A loop tryptophan is the most distinctive residue of this site on a Sporosarcina phosphoesterase, a large aromatic side chain among mostly polar and charged neighbours.

Target sequence: MKLIVMSDSHGDQETIQAIRNRETDADAFFHCGDSELAVEADILQDMEIVQGNCDWNSTFPESVVAEVGTQKVLMVHGHQHGVKQSLMQLKYAAEQVNATIVLFGHSHLYGAELEDGVLYVNPGSTLLPRDGRVATYAVIEQDDSLKVTFRSPDNGEAVEKAIFTTN

Starting minibinder, 88 residues: QNMLEYLRDLAREEALELPTEEAAEALLDEAEDDPFDFIAEHGGEDAEEEAYEYLEENYGSDYAGFREARREVFRELRREVRREYRRR

Modelled complex:
Amino acid sequence: MKLIVMSDSHGDQETIQAIRNRETDADAFFHCGDSELAVEADILQDMEIVQGNCDWNSTFPESVVAEVGTQKVLMVHGHQHGVKQSLMQLKYAAEQVNATIVLFGHSHLYGAELEDGVLYVNPGSTLLPRDGRVATYAVIEQDDSLKVTFRSPDNGEAVEKAIFTTN
Amino acid sequence: QNMLEYLRDLAREEALELPTEEAAEALLDEAEDDPFDFIAEHGGEDAEEEAYEYLEENYGSDYAGFREARREVFRELRREVRREYRRR
Repeated sequence: MKLIVMSDSHGDQETIQAIRNRETDADAFFHCGDSELAVEADILQDMEIVQGNCDWNSTFPESVVAEVGTQKVLMVHGHQHGVKQSLMQLKYAAEQVNATIVLFGHSHLYGAELEDGVLYVNPGSTLLPRDGRVATYAVIEQDDSLKVTFRSPDNGEAVEKAIFTTN
Repeated sequence: QNMLEYLRDLAREEALELPTEEAAEALLDEAEDDPFDFIAEHGGEDAEEEAYEYLEENYGSDYAGFREARREVFRELRREVRREYRRR
């Protein structure tokens, strides 16, 4: 299983396209919101995407629940879940749908955390990183374990890697 | 109420309370990049809801148009803030 996760692209279509072209063999593409693009934009087709706070008046869903391989993925943007303060509201939302992976954005801060058997991933922003971070997107891979690689949108090089055991 | 004028005035006030020009510039970047989150954090109780109503009424789904309007406002605001820090 290979998931490509991006977020907070704020109108940048070229970077989304570059990631799609680079990441072949992906089982799914996810965008955690604040795309600032029309819902019918060609670059967003065949992609799971949610509404962010900068996507006002869009028809993007506020949340997505998807099953990929053995994983149940919950995706929200995070602006309604207090993600800049803590993961507590995301944990509640994950429990309600029995998610095993939670994808979110909003803070523009990439990171991954395994808590009580649920993997929480923020891919960061492909365009506008915060707090001295760099622009990123995330690759989530599963074989025997869950592996999260944060990559540079410019060239696909790894910025950071994390491996999680779900036992 | 004009959300761009509100956003400009709020961002100016918050930026000028910070101790350094670098901190002020970072706050202005965040305010331009995510104005709703900025207004929710720093604005009055109803400010975020009023902002969404203003945008729906005046921009509809013209995300690029609002982004360009913000860019112009913040370009001028950054010049004003930089001048203020040089006086200190």

All structures and outcomes here came from comparing computer predictions, and none was measured.

At the start, the binder's Phe36, Tyr52, Leu55, Tyr63 and Phe66 surrounded that tryptophan, Trp56, while its Asp33, Asp37 and Arg67 formed salt bridges. Each variant was built on and compared with the baseline, the best design up to that point.

## Variant 1: D33Q/Y63I

Binder Asp33 touched target Leu128 and paired with Arg130. Binder Tyr63 lay against target Glu36, Leu37, Asp55 and Trp56, and hydrogen-bonded to the Ser58 backbone.

The variant ranked worse. Gln33 kept Leu128 and gained a backbone hydrogen bond to target His10 but lost Arg130, while Ile63 missed Leu37 and Ser58. New salt bridges from binder Asp34 to target Lys84 and Arg130 apparently did not compensate.

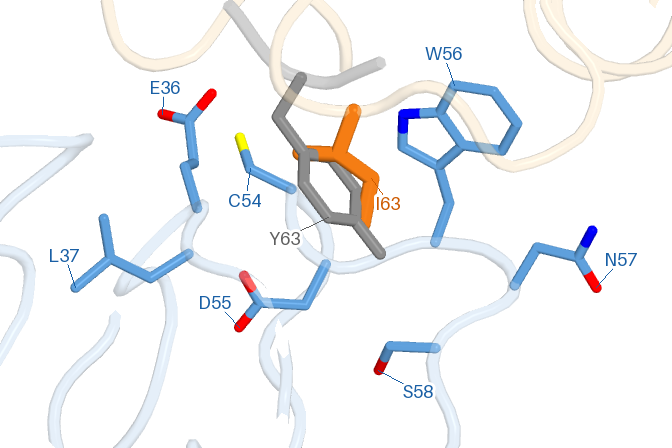
Y63I near target Glu36, Trp56 and Ser58, with the old side chain gray, the new one orange and target residues blue. These views use one predicted model apiece and draw its polar contacts as dashes; some don't hold up in repeat predictions, and the text doesn't count them.

## Variant 2: D37T/Y52H/F66L/R67Y

Binder Asp37 engaged target Lys84 and His106, Tyr52 and Phe66 flanked target Trp56, and Arg67 paired with target Glu36.

Predicted affinity was far lower, and no reliable binding geometry emerged. Removing charges while shrinking aromatics may have undermined several parts of the interface at once.

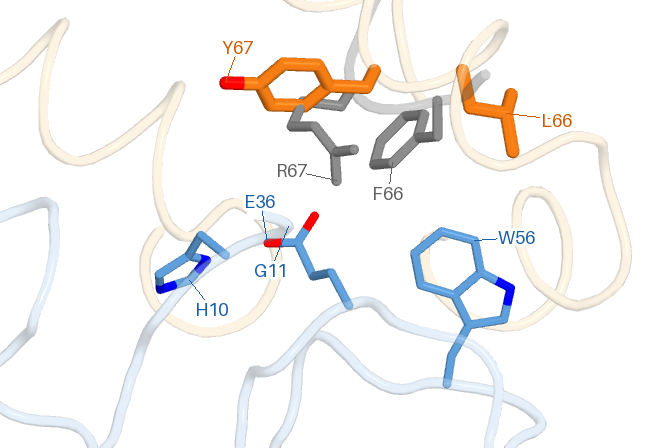
R67Y and F66L, overlaid on the earlier pose, near target Glu36 and Trp56.

## Variant 3: A40R/A51M

Neither binder alanine, in helices 3 and 4, touched the target consistently.

The pair was predicted to stabilize the complex and became the baseline. The new side chains made no lasting target contact either, and binder Asp37 lost its packing against target Lys84, so the contacts did not explain the gain.

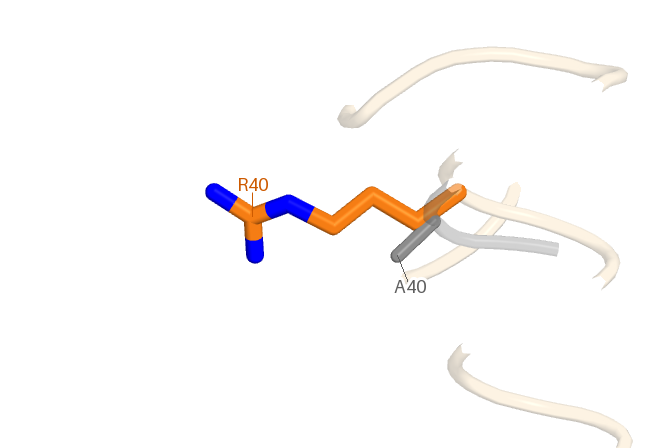
A40R, with no target residue close enough to draw.

## Variant 4: P19S/A26E/G43A/E49N

These binder positions, spread over a loop and helices 2 to 4, all lacked steady target contacts.

This variant ranked better and was carried forward. The replacements stayed off the interface, but binder Asp34 now rested against target Cys54. Alanine favors helices more than glycine does, so G43A may have helped, though it was never isolated.

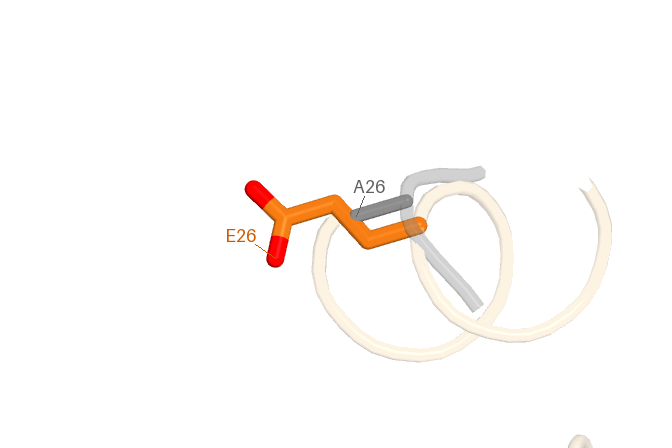
A26E, with no target residue within drawing range.

## Variant 5: L55A/Y63P/E72R

Binder Leu55 and Tyr63 both leaned on target Trp56, whose backbone was now the tyrosine's hydrogen-bond partner. Binder Glu72 had no regular partner on the target.

The result was expected to be a much weaker binder and could not be placed with confidence. Proline removes the aromatic ring and the backbone NH, making Y63P a plausible contributor.

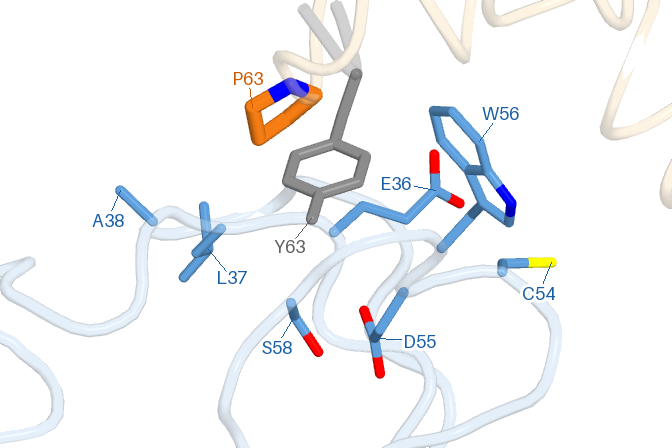
Y63P beside target Glu36, Asp55 and Trp56.

## Variant 6: E17G/E25L/L55A/Y63Q

The binder's Glu17 and Glu25 lay outside the interface, while Leu55 and Tyr63 bordered target Trp56.

These mutations were expected to reduce affinity sharply, and the pose was uncertain. Glutamine lacks tyrosine's broad packing face, and glycine might have loosened helix 1, but the effects could not be separated.

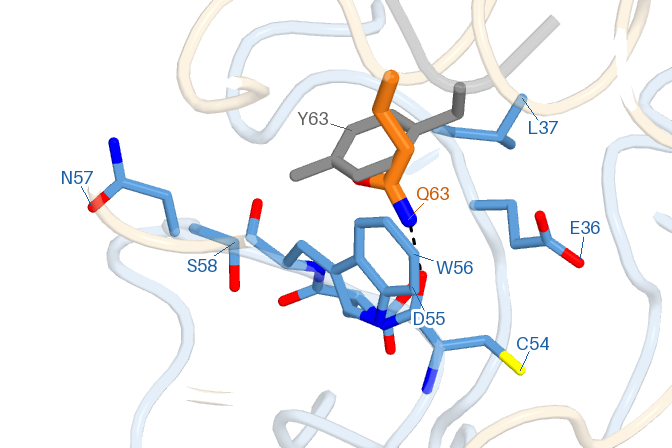
Y63Q beside target Glu36, Leu37 and Trp56.

## Variant 7: D34E/D62E/R67E/R70Q

Binder Asp34 hydrogen-bonded to target Asn53 and touched Cys54, near the target's own Asp34. Binder Arg67 paired with target Glu36, while binder Asp62 and Arg70 only grazed Trp56 and Glu36, respectively.

The variant ranked far worse, with no dependable pose. R67E probably turned attraction to Glu36 into repulsion, and the longer Glu34 may have fitted poorly beside the target's aspartate.

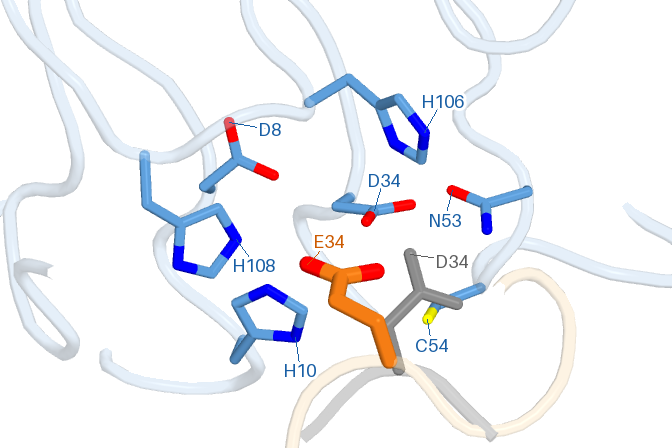
D34E, overlaid on the earlier pose, near target Asp34, Asn53 and Cys54.

## Variant 8: D29N/Y52W

Binder Asp29 just brushed target Arg130. Binder Tyr52 sat against target Trp56 and hydrogen-bonded to the Asn53 backbone.

The pair was predicted to destabilize the complex greatly. Asn29 had no steady contact, and Trp52 touched Asn53 and Trp56 without the hydrogen bond. A larger ring seemed a poor exchange for the tyrosine hydroxyl, although D29N may have contributed.

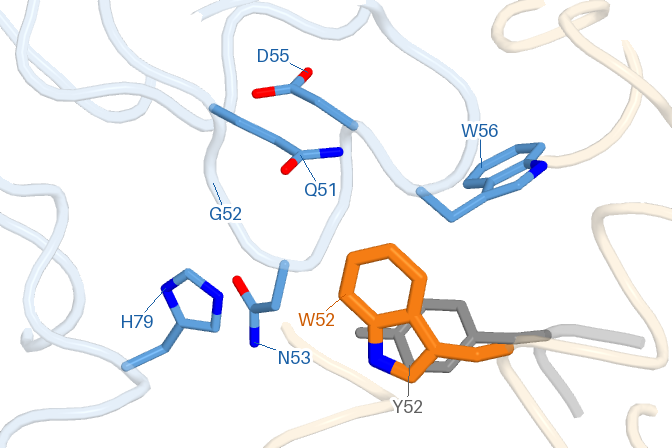
Y52W next to target Asn53 and Trp56.

## Variant 9: L55A/Y63F

Binder Leu55 contacted target Trp56, and Tyr63 both packed against that residue and hydrogen-bonded to its backbone.

Predicted affinity was much lower, and the binder's placement was unreliable. Phenylalanine keeps the ring, so the cause might have been the missing hydroxyl, the smaller residue at 55, or their combination.

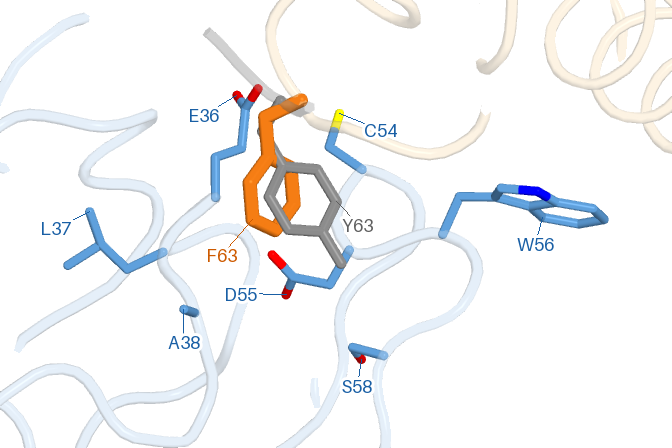
Y63F beside target Glu36, Asp55 and Trp56.

## Variant 10: D37H/E56N

Binder Asp37 formed a salt bridge with target Lys84 and a hydrogen bond with His106. Binder Glu56 lightly touched target Trp56 and Asn57.

A far weaker binder was expected. His37 merely rested against Lys84, and Asn56 remained marginal. Losing the aspartate's polar interactions likely outweighed a new salt bridge between binder Arg70 and target Glu36.

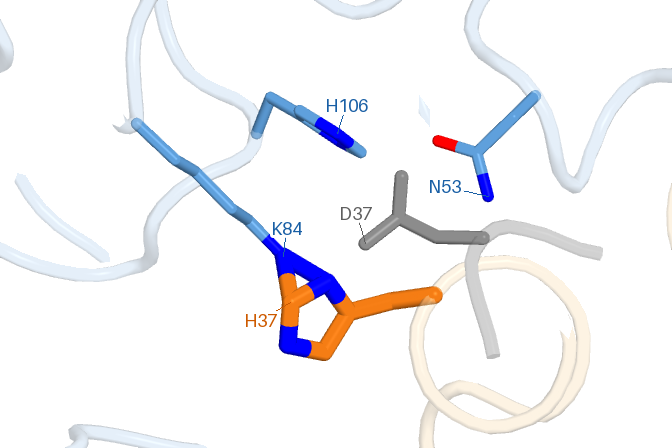
D37H with target Asn53, Lys84 and His106.

## Variant 11: D34L/F36V/R67Y

Binder Asp34 and Phe36 both met target Asn53 and Cys54, with Phe36 also reaching Trp56. Binder Arg67 paired with target Glu36.

This set ranked far worse. Leu34 touched target His10 and His108 instead, while Val36 and Tyr67 made no consistent contact. Binder Asp37 also lost its bonds to target Lys84 and His106, suggesting that the disruption spread beyond the mutated positions.

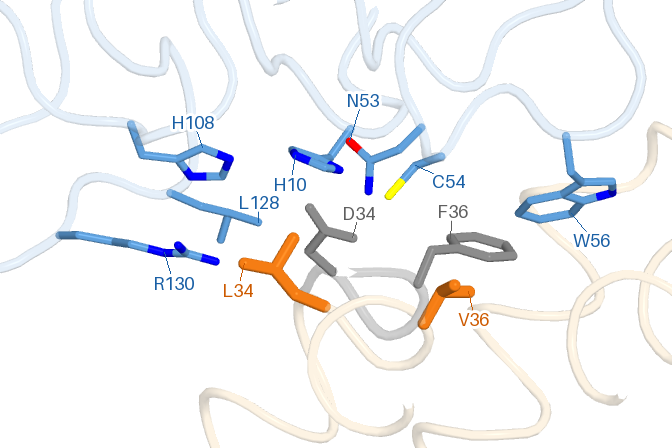
D34L and F36V near target His10, Asn53, Trp56 and His108.

## Variant 12: D34Q/G60Y/S61Q

In the binder's loops, Asp34 hydrogen-bonded to target Asn53, the Gly60 backbone to target Trp56, and Ser61 to target Asn57.

The changes were expected to reduce affinity substantially. Gln34 switched to target Lys84 and the His106 backbone, while Tyr60 and Gln61 settled against Asn57. Binder Tyr52 lost its bond to Asn53, so the new contacts probably displaced more useful ones.

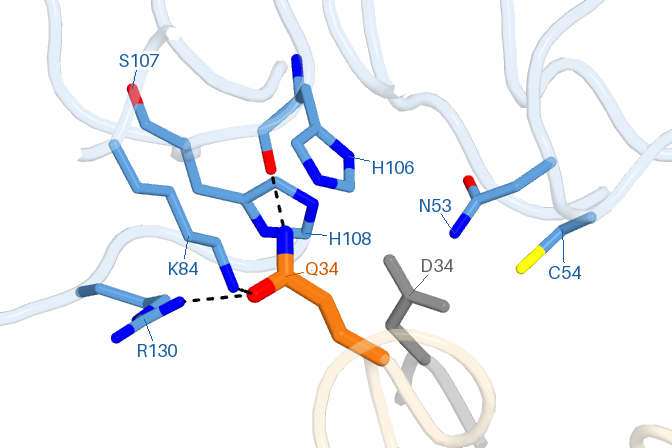
D34Q among target Asn53, Lys84 and His106.

## Variant 13: E17R/A23E/L55A

Binder Glu17 and Ala23 had no persistent target contact, whereas Leu55 lay against target Trp56.

Predicted affinity was higher, and this became the baseline. Ala55 still touched Trp56, Arg17 and Glu23 stayed off the interface, and binder Phe36 lost contact with target Asn53, leaving the gain unexplained. Since L55A was tolerated here, the Tyr63 substitutions became the likelier cause in variants 5, 6 and 9.

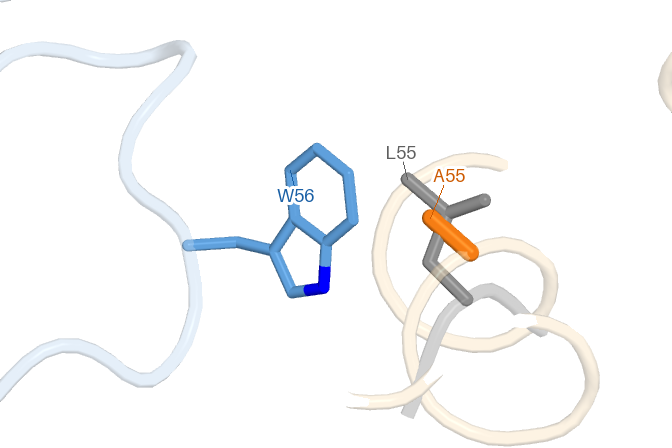
L55A beside target Trp56.

## Variant 14: G60V/R67Y

Binder Gly60 made a backbone hydrogen bond to target Trp56, and Arg67 supplied the salt bridge to target Glu36.

The mutations were predicted to destabilize the complex. Val60 kept the backbone bond and added one to target Asn57, but Tyr67 found no steady partner. The lost charge pair was the more likely cost.

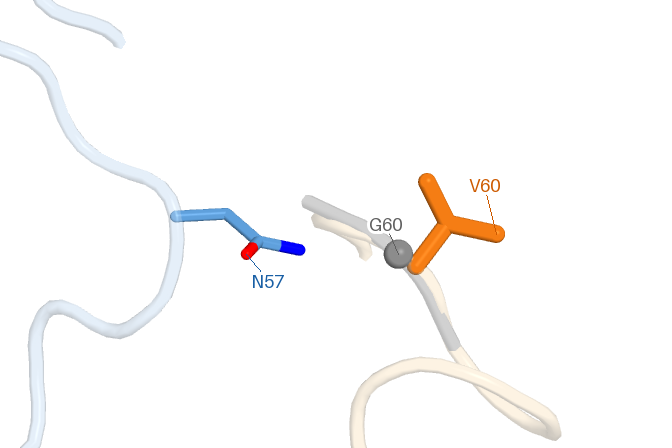
G60V next to target Asn57.

## Variant 15: D34V/Y63R

Binder Asp34 still met target Asn53 and Cys54, and Tyr63 now lay against target Glu36, Asp55 and Trp56.

The variant ranked far worse and yielded no trustworthy pose. Valine's side chain cannot hydrogen-bond, and arginine may have been a poor substitute for the ring despite the nearby acids.

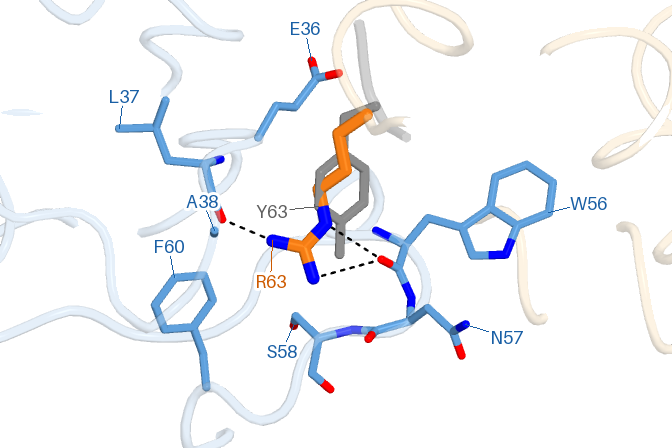
Y63R near target Glu36, Leu37 and Trp56.

## Variant 16: E41K/E56D

Binder Glu41 had no stable target contact, and Glu56 only skimmed target Trp56 and Asn57.

Predicted affinity was far lower. Neither new residue held a contact, so the interface offered no clear explanation. Aspartate's weaker helix preference or the charge reversal might have acted indirectly.

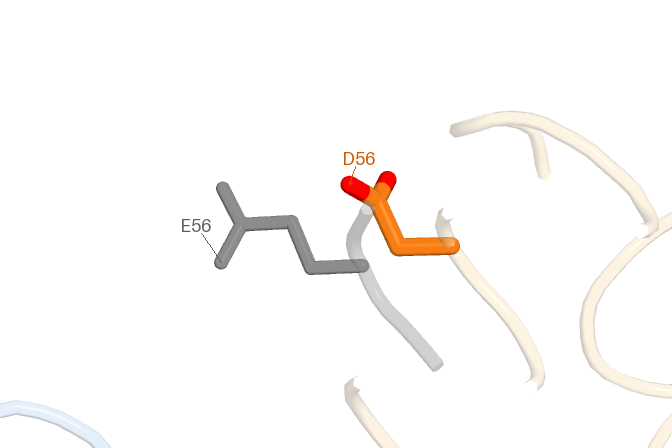
E56D, with the old binder overlaid on the new pose and no target residue near enough to draw.

## The resulting design

Variant 13 was the best overall and ranked far better than the start. It combined A40R/A51M, P19S/A26E/G43A/E49N and E17R/A23E/L55A, and its interface was predicted with confidence.

Final sequence: QNMLEYLRDLAREEALRLSTEEEAEELLDEAEDDPFDFIREHAGEDAENEMYEYAEENYGSDYAGFREARREVFRELRREVRREYRRR

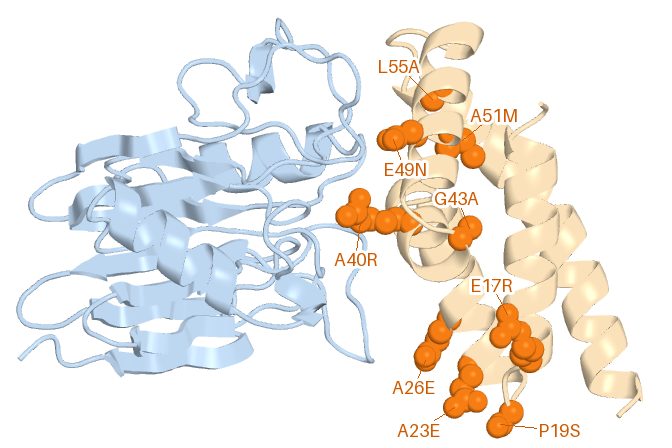
The final complex, with the target pale blue, the binder pale orange and side chains that differ from the start as orange spheres.

The predictions favored an aromatic enclosure for target Trp56, built from binder Phe36, Tyr52, Tyr63 and Phe66, with alanine sufficient at 55 and a backbone hydrogen bond from 60. Tyrosine appeared to suit 52 because it also bonded to the target's Asn53 backbone, and every variant replacing Tyr63 ranked worse.

Around that core, they favored a short polar side chain, aspartate, at binder 34 for target Asn53. They also favored complementary charges: binder Asp33 for target Arg130, Asp37 for target Lys84 (with a hydrogen bond to His106), and Arg67 for target Glu36.

Because mutations always came in groups, these preferences remain inferences. The predictions argued against removing those charges, shrinking the aromatics or trading hydrogen bonds for bulk. The predicted gains came from sets of mutations lying mostly outside the interface, although E41K/E56D showed that peripheral changes could also be costly.